Researcher: Which surface of Anti-H(O) lectin 1, from Ulex europaeus, does this minibinder cover?

The target sequence is SDDLSFKFKNFSQNGKDLSFQGDASVIETGVLQLNKVGNNLPDETGGIARYIAPIHIWNCNTGEVASFITSFSFFMETSANPKAATDGLTFFLAPPDSPLRRAGGYFGLFEDTKDNDSSYQTVAVEFDTIGSPVNFDDPGFPHIGIDVNRVKSINAERWNKRYGLNNVANVEIIYEASSKTLTASLTYPSDQTSISVTSIVDLKEILPEWVSVGFSGGTYIGRQATHEVLNWYFTSNLINTNS

The starting binder is SVKEKVDTILDFLNGKATEKELKKVLKEVFKDMGFSDKQFDKFMKDLEAKKDDPDEREIWLTLFIIEYEKAMQ

Predicted complex (target, then binder):
């Protein structure tokens, strides 16, 4: 089988096992920061961090698709008003060579000029702290969503915790290949509330056989927040059902 | 003008304009931006859903002002 597992208790040793695009980096505290911080207001800021090794997510010779589990903790911080945090972050699967795209509400994964295009070959779970007032397909409230080749989620759940300063969120994302079910669960340890979103997603119809996995995030022009990942565990298993 | 319309939205956020005045100016802004009546109705639905959260309403309208000023440059 083509199994892969990795664990980052923090990101202090980032240079060996991660690659970065745009504004993403590991800061001196061992935190993965997905976008630039400070008072640089003229442009959107955003970035991508990927695990360095590609994941064999499905096999064209056997038709088999991997199951995976990933977990991570994140939080968001703003220099001015924690309630002004925008836009959010994602966990994604995409081609290893996929470029950094539009930041802000497109999370560095999609473009405003090329929507719902199978050439993206991208699946993402978004944690969107505010709905965009000019994205009229957006649900119009903070949400957790599952995205396939566009920023309009195929399924989404309302997320009411976007206002909290220092609210660490724990995320678990599970893909069961046998049922083609992708489930993302978010839990706040502070009050133990939980939100989940689930959808049927046929990964082999969307993704190339080999993908990168990672995080993306960004802020909209005129608003600034950090999007920070504190730790990350990932495991995948490509099942050979013909054996 | 763009400034006058932005000032009306800001006046609403500061309690100096009514919801009726806000709706009127937002309809004009939507026309300036080339958005449809259906898109306006969606925006107003989302805004109404925020009526009990003044902070979320302020963020929503502030982000919209940014989009409008960007579109008119």
């Amino acid at each position: 089988s083509d199994d892969l597992s990795f664990k980052f208790k923090n990101f202090s040793q980032n240079g060996k096992d991660l690659s970065f695009q745009g504004d993403a980096s590991v800061i001196e505290t061992g935190v993965l920061q997905l976008n630039k911080v400070g008072n640089n207001l003229p442009d959107e800021t955003g970035g991508i961090a990927r695990y360095i090794a590609p994941i064999h997510i499905w096999n064209c010779n056997t038709g088999e698709v991997a199951s995976f589990i990933t977990s991570f903790s994140f939080f968001m911080e703003t220099s001015a008003n924690p309630k002004a945090a925008t836009d959010g972050l994602t966990f994604f699967l995409a081609p290893p060579d996929s470029p950094l795209r539009r930041a802000g509400g497109y999370f560095g994964l999609f473009e405003d000029t090329k929507d719902n295009d199978s050439s993206y070959q991208t699946v993402a779970v978004e944690f969107d702290t505010i709905g965009s007032p000019v994205n009229f397909d957006d649900p119009g409230f903070p949400h957790i969503g599952i995205d396939v080749n566009r920023v309009k989620s195929i399924n989404a759940e309302r997320w009411n915790k976007r206002y909290g300063l220092n609210n660490v969120a724990n995320v678990e994302i599970i893909y069961e290949a046998s049922s083609k079910t992708l489930t993302a669960s978010l839990t706040y340890p502070s009050d133990q509330t939980s939100i989940s979103v689930t959808s049927i997603v046929d990964l082999k119809e969307i993704l190339p056989e080999w993908v990168s996995v990672g995080f993306s995030g960004g802020t909209y022009i005129g608003r600034q927040a950090t999007h920070e990942v504190l730790n990350w565990y990932f495991t995948s298993n490509l099942i050979n059902t013909n054996s | 003008s763009v400034k006058e319309k932005v000032d009306t939205i800001l006046d609403f956020l500061n309690g100096k304009a009514t919801e009726k005045e806000l709706k009127k100016v937002l309809k004009e802004v939507f026309k300036d931006m080339g958005f449809s009546d259906k898109q306006f109705d969606k925006f107003m639905k989302d805004l109404e859903a925020k009526k009990d959260d003044p902070d979320e309403r302020e963020i929503w309208l502030t982000l919209f002002i940014i989009e409008y000023e960007k579109a008119m440059q």

Modeller: It covers a patch made mostly of loops, where the target's Ile130, Pro133, Val134, Phe136 and Tyr220 offer nonpolar surface among exposed backbone groups and charged side chains. All structures and binding effects here are computed predictions, not experimental measurements.

Researcher: What happens with binder Ala49 to Ser and Glu56 to Asn?

Modeller: Ala49 has no lasting contact, while Glu56 forms a salt bridge with target Arg162. This mutant is expected to be a weaker binder, so the starting design stays. It cannot be placed reliably on the target, which leaves the cause open.

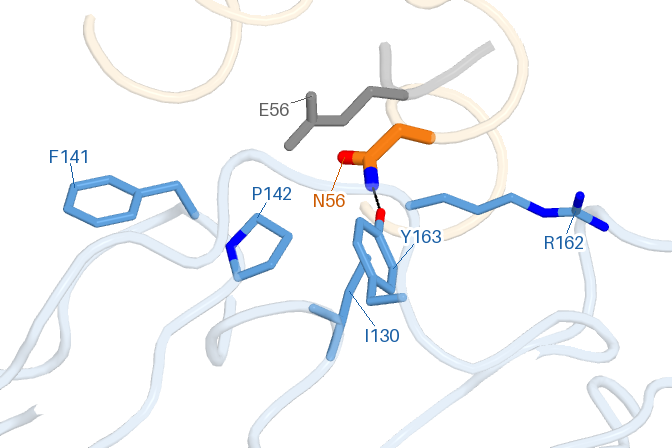
Binder Glu56 (gray) to Asn (orange), with target residues including Pro142 and Arg162 in blue. Only one of the repeated predictions is pictured each time, with dashes for its possible hydrogen bonds; the text counts only contacts that most of the models share.

Researcher: What about Asp41 to Asn, Ala49 to Ser and Ile59 to Ala?

Modeller: Only Ile59 has steady contacts, against target Lys83, Ala84 and Ile130. The result is a predicted gain, and all three replacements enter the best design so far. Ala59 meets target Ala84 and Arg223, while the other two still lack steady partners. A smaller residue may let the helix settle better, but its contribution is not isolated.

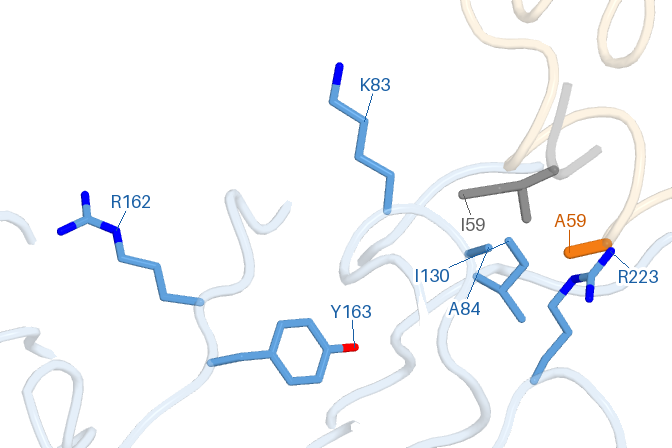
Binder Ile59 to Ala, with target Lys83, Ala84, Ile130 and Arg223.

Researcher: On that design, what does Phe30 to Trp do?

Modeller: Phe30 rests against target Phe136. Binding is predicted to weaken, so phenylalanine stays. Trp30 still meets Phe136 and salt bridges appear elsewhere, but binder Trp60 loses its packing against target Ser132 and Gly140, and binder Leu63 leaves target Ile130. The larger ring may shift the binder.

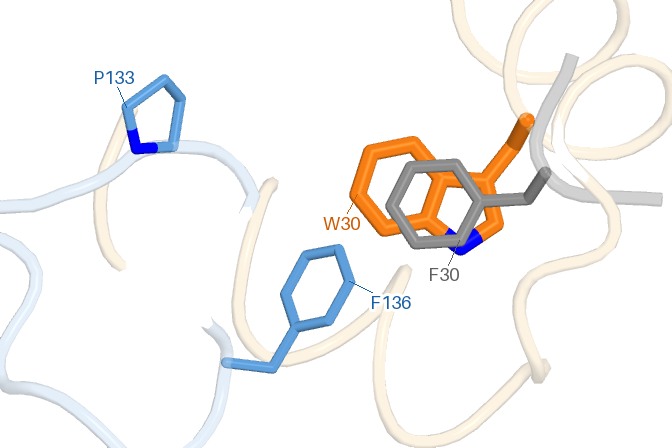
Binder Phe30 to Trp, with target Pro133 and Phe136.

Researcher: And Asp53 to Gln with Glu67 to Leu?

Modeller: Asp53, in a binder loop, has no regular partner. Glu67 touches target Val134 and pairs with target Arg102, though it also lies near the target's like-charged Glu44. The predicted loss is large, and neither replacement is kept. No dependable binding arrangement emerges; removing the polar group at 67 is a possible cause.

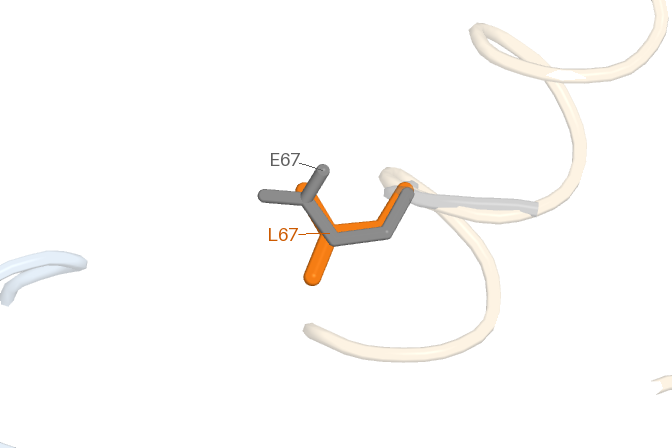
Binder Glu67 to Leu, with the old binder overlaid on the new pose and no target residue near enough to draw.

Researcher: How about Lys42 to Phe, Asp53 to Glu and Leu63 to His?

Modeller: Lys42 lies against target Phe136 and hydrogen bonds to the backbone of target Asp138. Asp53 is free, and Leu63 contacts target Ile130, Pro133 and Tyr220. This mutant is expected to be a much weaker binder and is dropped. Its placement is uncertain. Polar histidine may suit that nonpolar patch poorly, or the lysine's bond may be missed.

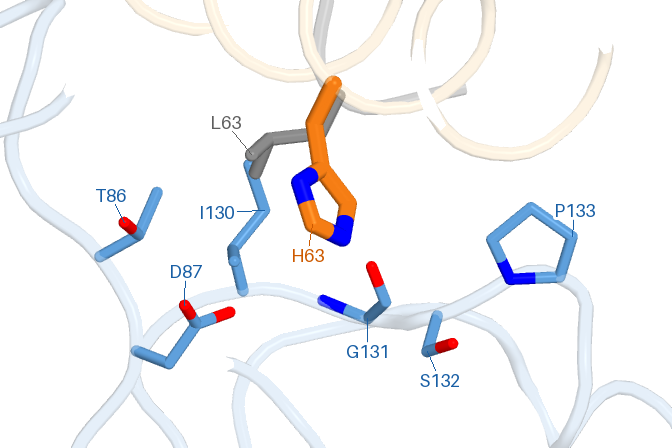
Binder Leu63 to His, with the old binder overlaid on the new pose, near target Asp87, Ile130 and Pro133.

Researcher: What does Glu56 to Asn do by itself?

Modeller: In the best design so far, Glu56 only grazes target Lys83, Ile130, Gly140 and Pro142. The replacement brings a predicted gain and is carried forward. Asn56 settles against target Pro142, binder Trp60 hydrogen bonds to the target backbone at Gly131 and Gly140, and binder Asp46 also bonds to Gly140. A shorter, neutral residue may allow closer seating. The same replacement was part of a predicted loss when the binder still had Asp41 and Ile59, so context appears to matter.

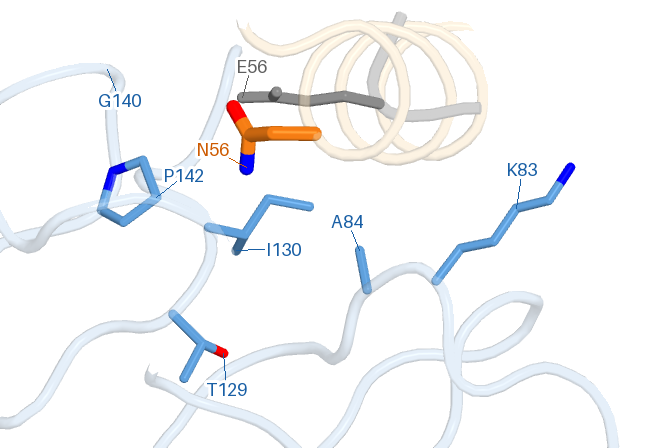
Binder Glu56 to Asn, with target Lys83, Ile130, Gly140 and Pro142.

Researcher: What follows from Arg57 to Lys and Leu63 to Met?

Modeller: Arg57 makes no steady contact, and Leu63 now touches target Pro133 and Tyr220. A stronger binder is expected, and both replacements are kept. Met63 holds those contacts and also reaches target Ile130, while binder Asp55 leaves target Lys83. Flexible methionine may fit the patch better, though Lys57 could contribute.

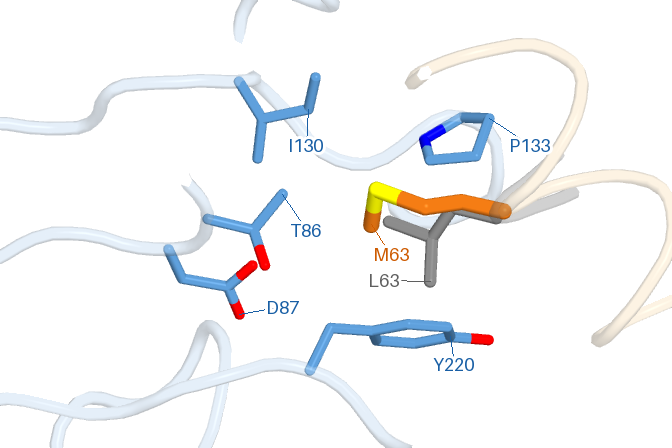
Binder Leu63 to Met, with target Ile130, Pro133 and Tyr220.

Researcher: And Val29 to Ile, Ala59 to Ile and Met63 to Leu?

Modeller: Val29 has no lasting contact, Ala59 touches target Arg223, and Met63 covers target Ile130, Pro133 and Tyr220. The combination gives a predicted loss and is set aside. Ile59 meets target Lys83 and Ile130, while Leu63 trades target Tyr220 for Arg223. Extra bulk at 59 may displace the helix.

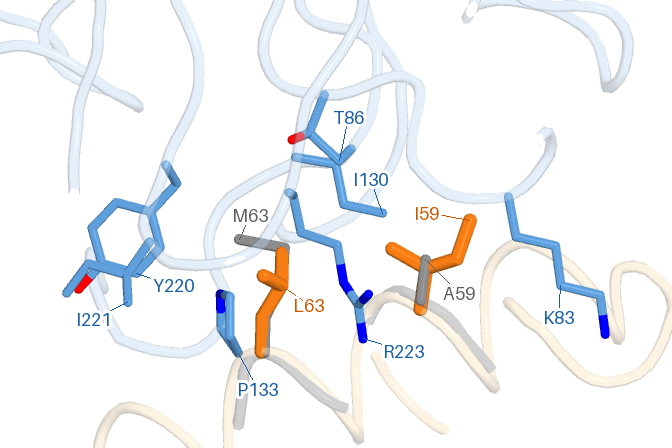
Binder Met63 to Leu and Ala59 to Ile, with target Lys83, Ile130, Tyr220 and Arg223.

Researcher: What about Met63 to Ile alone?

Modeller: Met63 sits on target Ile130, Pro133 and Tyr220. Predicted binding is essentially unchanged, and methionine stays. Ile63 reaches the same residues, suggesting that this patch accepts more than one nonpolar shape.

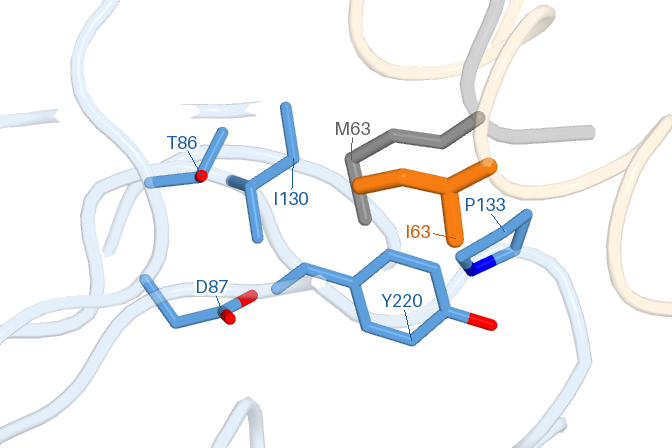
Binder Met63 to Ile, with target Ile130, Pro133 and Tyr220.

Researcher: How do Asn56 to Asp, Ala59 to Ile and Met63 to Leu fare?

Modeller: Asn56 touches target Pro142, Ala59 target Arg223, and Met63 the nonpolar patch. A much weaker binder is expected, so none is adopted. Asp56 forms a salt bridge with target Lys161, and Ile59 and Leu63 both add contacts. However, binder Asp46 and Trp60 lose their bonds to target Gly140 and Gly131, respectively. The new contacts apparently cannot make up for that.

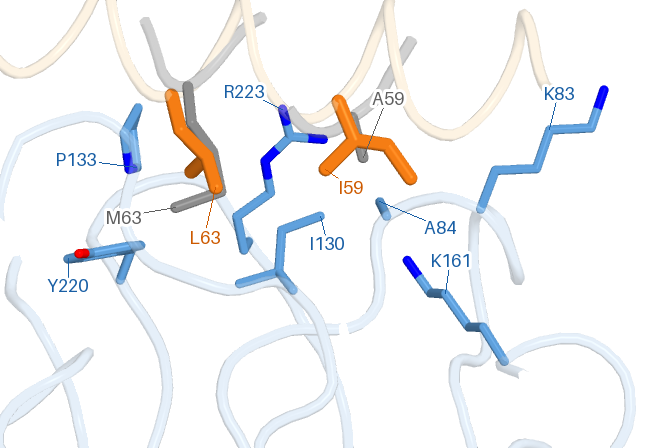
Binder Met63 to Leu and Ala59 to Ile, with target Lys83, Ala84, Ile130 and Arg223.

Researcher: What about Ser49 to Glu, Ala59 to Trp and Met63 to Ile?

Modeller: Ser49 now hydrogen bonds to target Arg158, with Ala59 on target Arg223 and Met63 on its usual patch. This is a predicted loss, and the best design so far stands. Glu49 pairs with Arg158, Ile63 keeps the patch, and Trp59 spreads over target residues including Lys83, Ile130 and Ile221. Binder Asp46 and Trp60 both lose their bonds to target Gly140, perhaps because the new ring props the binder away.

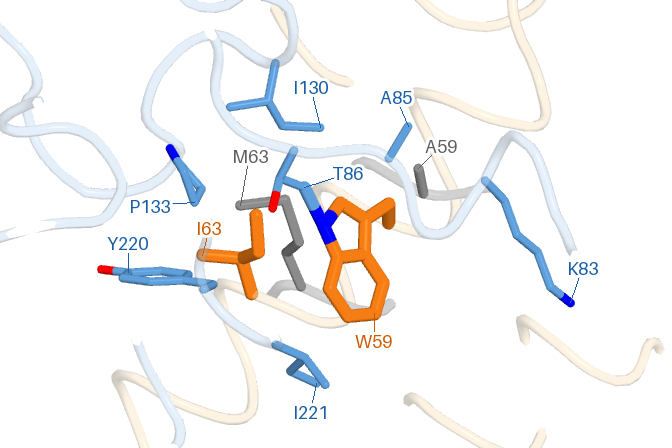
Binder Ala59 to Trp and Met63 to Ile, with target Lys83, Ile130, Tyr220 and Ile221.

Researcher: And Phe35 to Leu with Trp60 to Arg?

Modeller: Phe35 touches target Phe136. Trp60 lies on target Ile130, Pro133 and Gly140 and bonds to the backbone there. Binding is predicted to fall sharply, and the pair is discarded. No reliable complex emerges. Arginine probably cannot replace tryptophan's broad ring, but Leu35 may share the blame.

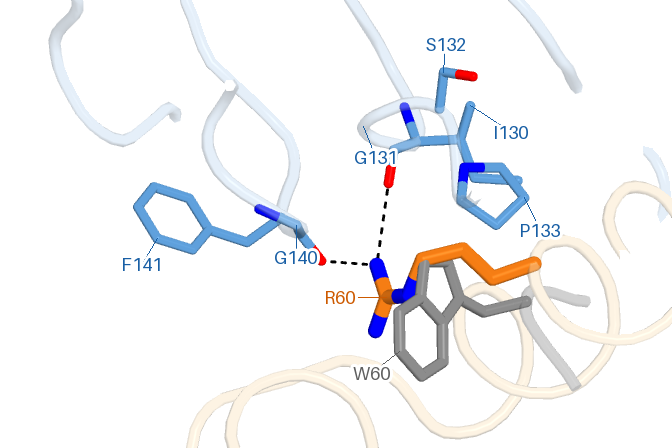
Binder Trp60 to Arg, with target Ile130, Gly131, Pro133 and Gly140.

Researcher: What does Ala59 to Trp do alone?

Modeller: Ala59 rests against target Arg223. The mutant is expected to be a far weaker binder, so alanine remains. Without a trustworthy placement, crowding is only an inference. The predicted loss was smaller when Glu49 and Ile63 accompanied this tryptophan, so its cost seems to depend on the surrounding sequence.

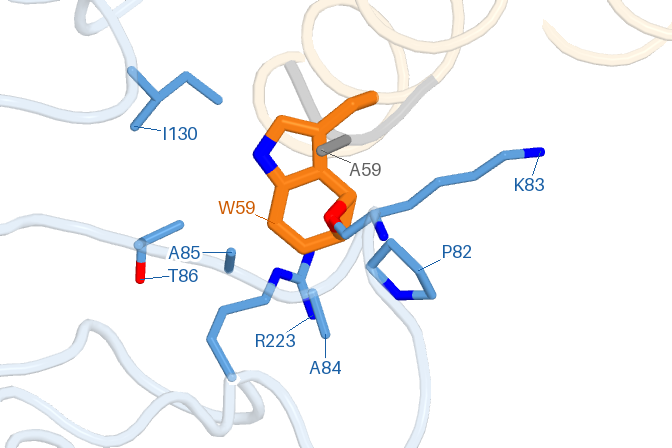
Binder Ala59 to Trp, with target Lys83, Ala84, Ile130 and Arg223.

Researcher: How about Asn56 to Glu with Met63 to Leu?

Modeller: Asn56 contacts target Pro142, and Met63 target Ile130, Pro133 and Tyr220. The predictions show a loss, and neither is retained. Leu63 keeps those partners, but Glu56 moves onto Ile130. Binder Trp60 loses that residue and its bond to target Gly131, and binder Asp46 its bond to target Gly140. The longer glutamate may intrude on the tryptophan's space.

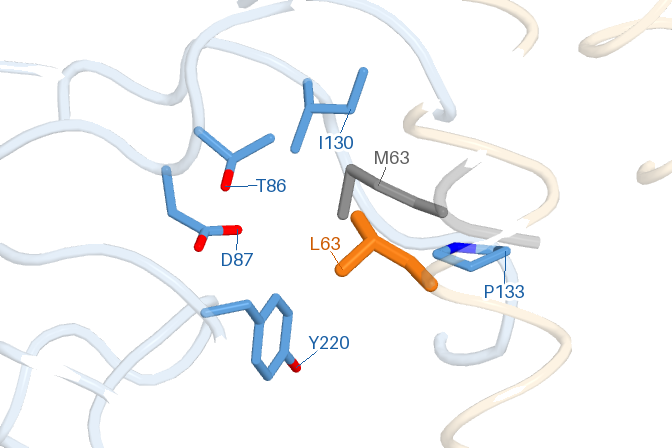
Binder Met63 to Leu, with target Ile130, Pro133 and Tyr220.

Researcher: And Glu67 to Ile?

Modeller: Glu67 lies against target Val134 and hydrogen bonds to target Tyr220. A large predicted loss follows, so glutamate stays. The mutant's position on the target is unresolved, but isoleucine cannot make that bond. Together with the earlier leucine mutant, this suggests a need for a polar or charged tip here.

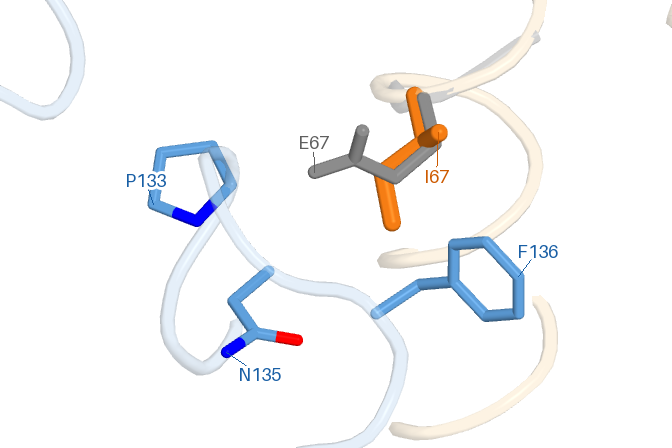
Binder Glu67 to Ile, with the old binder overlaid on the new pose, near target Pro133, Asn135 and Phe136.

Researcher: What about Asp46 to Glu, Asn56 to Glu and Met63 to Leu?

Modeller: Asp46 bonds to the backbone of target Gly140, Asn56 touches target Pro142, and Met63 covers the nonpolar patch. This is expected to be a much weaker binder and is not kept. Glu46 touches Gly140 without the bond, Glu56 adds target Lys161, and Leu63 adds target Thr86. Binder Lys42 loses its bond to target Asp138. Since Glu56 and Leu63 cost less as a pair, the extra length at 46 probably adds to the damage.

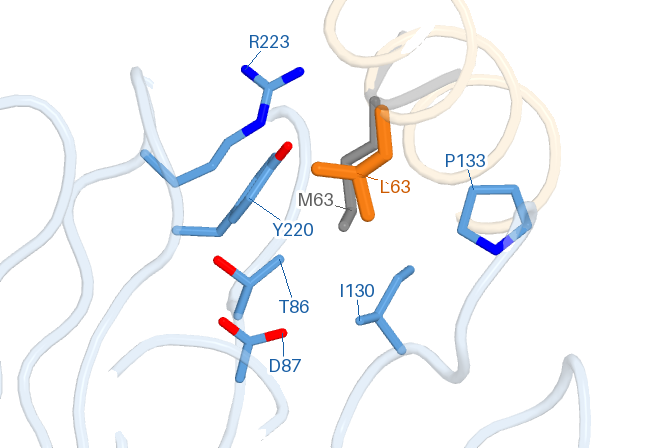
Binder Met63 to Leu, with target Thr86, Ile130, Pro133 and Tyr220.

Researcher: And Asn56 to Ile?

Modeller: Asn56 sits against target Pro142. The predicted loss is large, and asparagine is retained. Ile56 touches target Ile130, Pro142 and Lys161, while binder Trp60 loses Ile130. A branched, nonpolar residue may compete for that surface, so being neutral is apparently not enough.

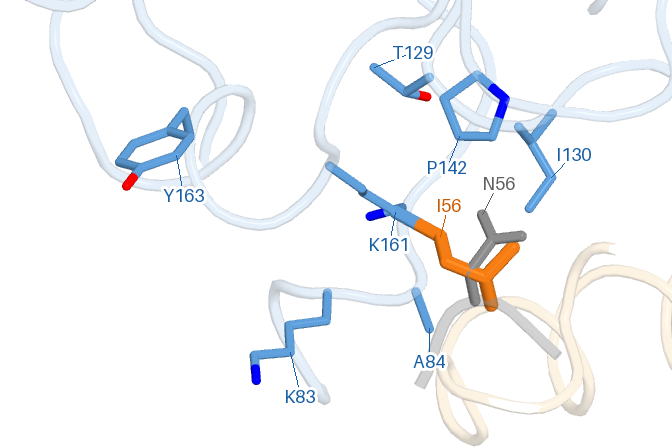
Binder Asn56 to Ile, with target Ile130, Pro142 and Lys161.

Researcher: Which design is best overall?

Modeller: The one carrying Asp41 to Asn, Ala49 to Ser, Glu56 to Asn, Arg57 to Lys, Ile59 to Ala and Leu63 to Met. It is expected to be a much stronger binder than the starting design, with moderate confidence in its modelled interface.

Its sequence is SVKEKVDTILDFLNGKATEKELKKVLKEVFKDMGFSDKQFNKFMKDLESKKDDPDNKEAWLTMFIIEYEKAMQ

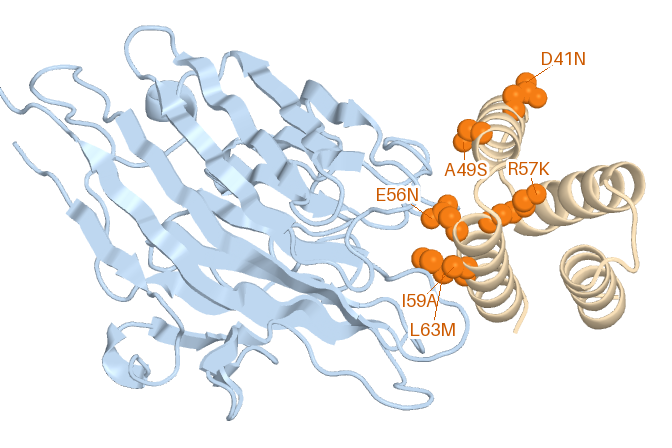
The whole final complex, with the target pale blue, the binder pale orange and side chains that differ from the start as orange spheres.

Researcher: What does this target want from a binder?

Modeller: The predictions favor nonpolar packing combined with hydrogen bonds to the target's loop backbone. Binder Trp60 does both, covering target Ile130 and Pro133 while bonding to Gly131 and Gly140. Binder Lys42, Asp46 and Lys50 also bond to backbone. Binder Phe30, Phe35 and Phe43 gather around target Phe136, and binder Phe64 and Ile66 extend the packing to target Val134 and Tyr220, though most of these are not varied singly.

On the binder, the predictions also favor a small residue at 59, a short, neutral, polar one at 56, methionine or isoleucine at 63, and glutamate at 67. They argue against tryptophan at 30 or 59, a longer acid at 46, and nonpolar replacements at 56 or 67. Extra salt bridges repeatedly accompany predicted losses when the contacts around binder Trp60 loosen, so preserving that central fit appears to come first.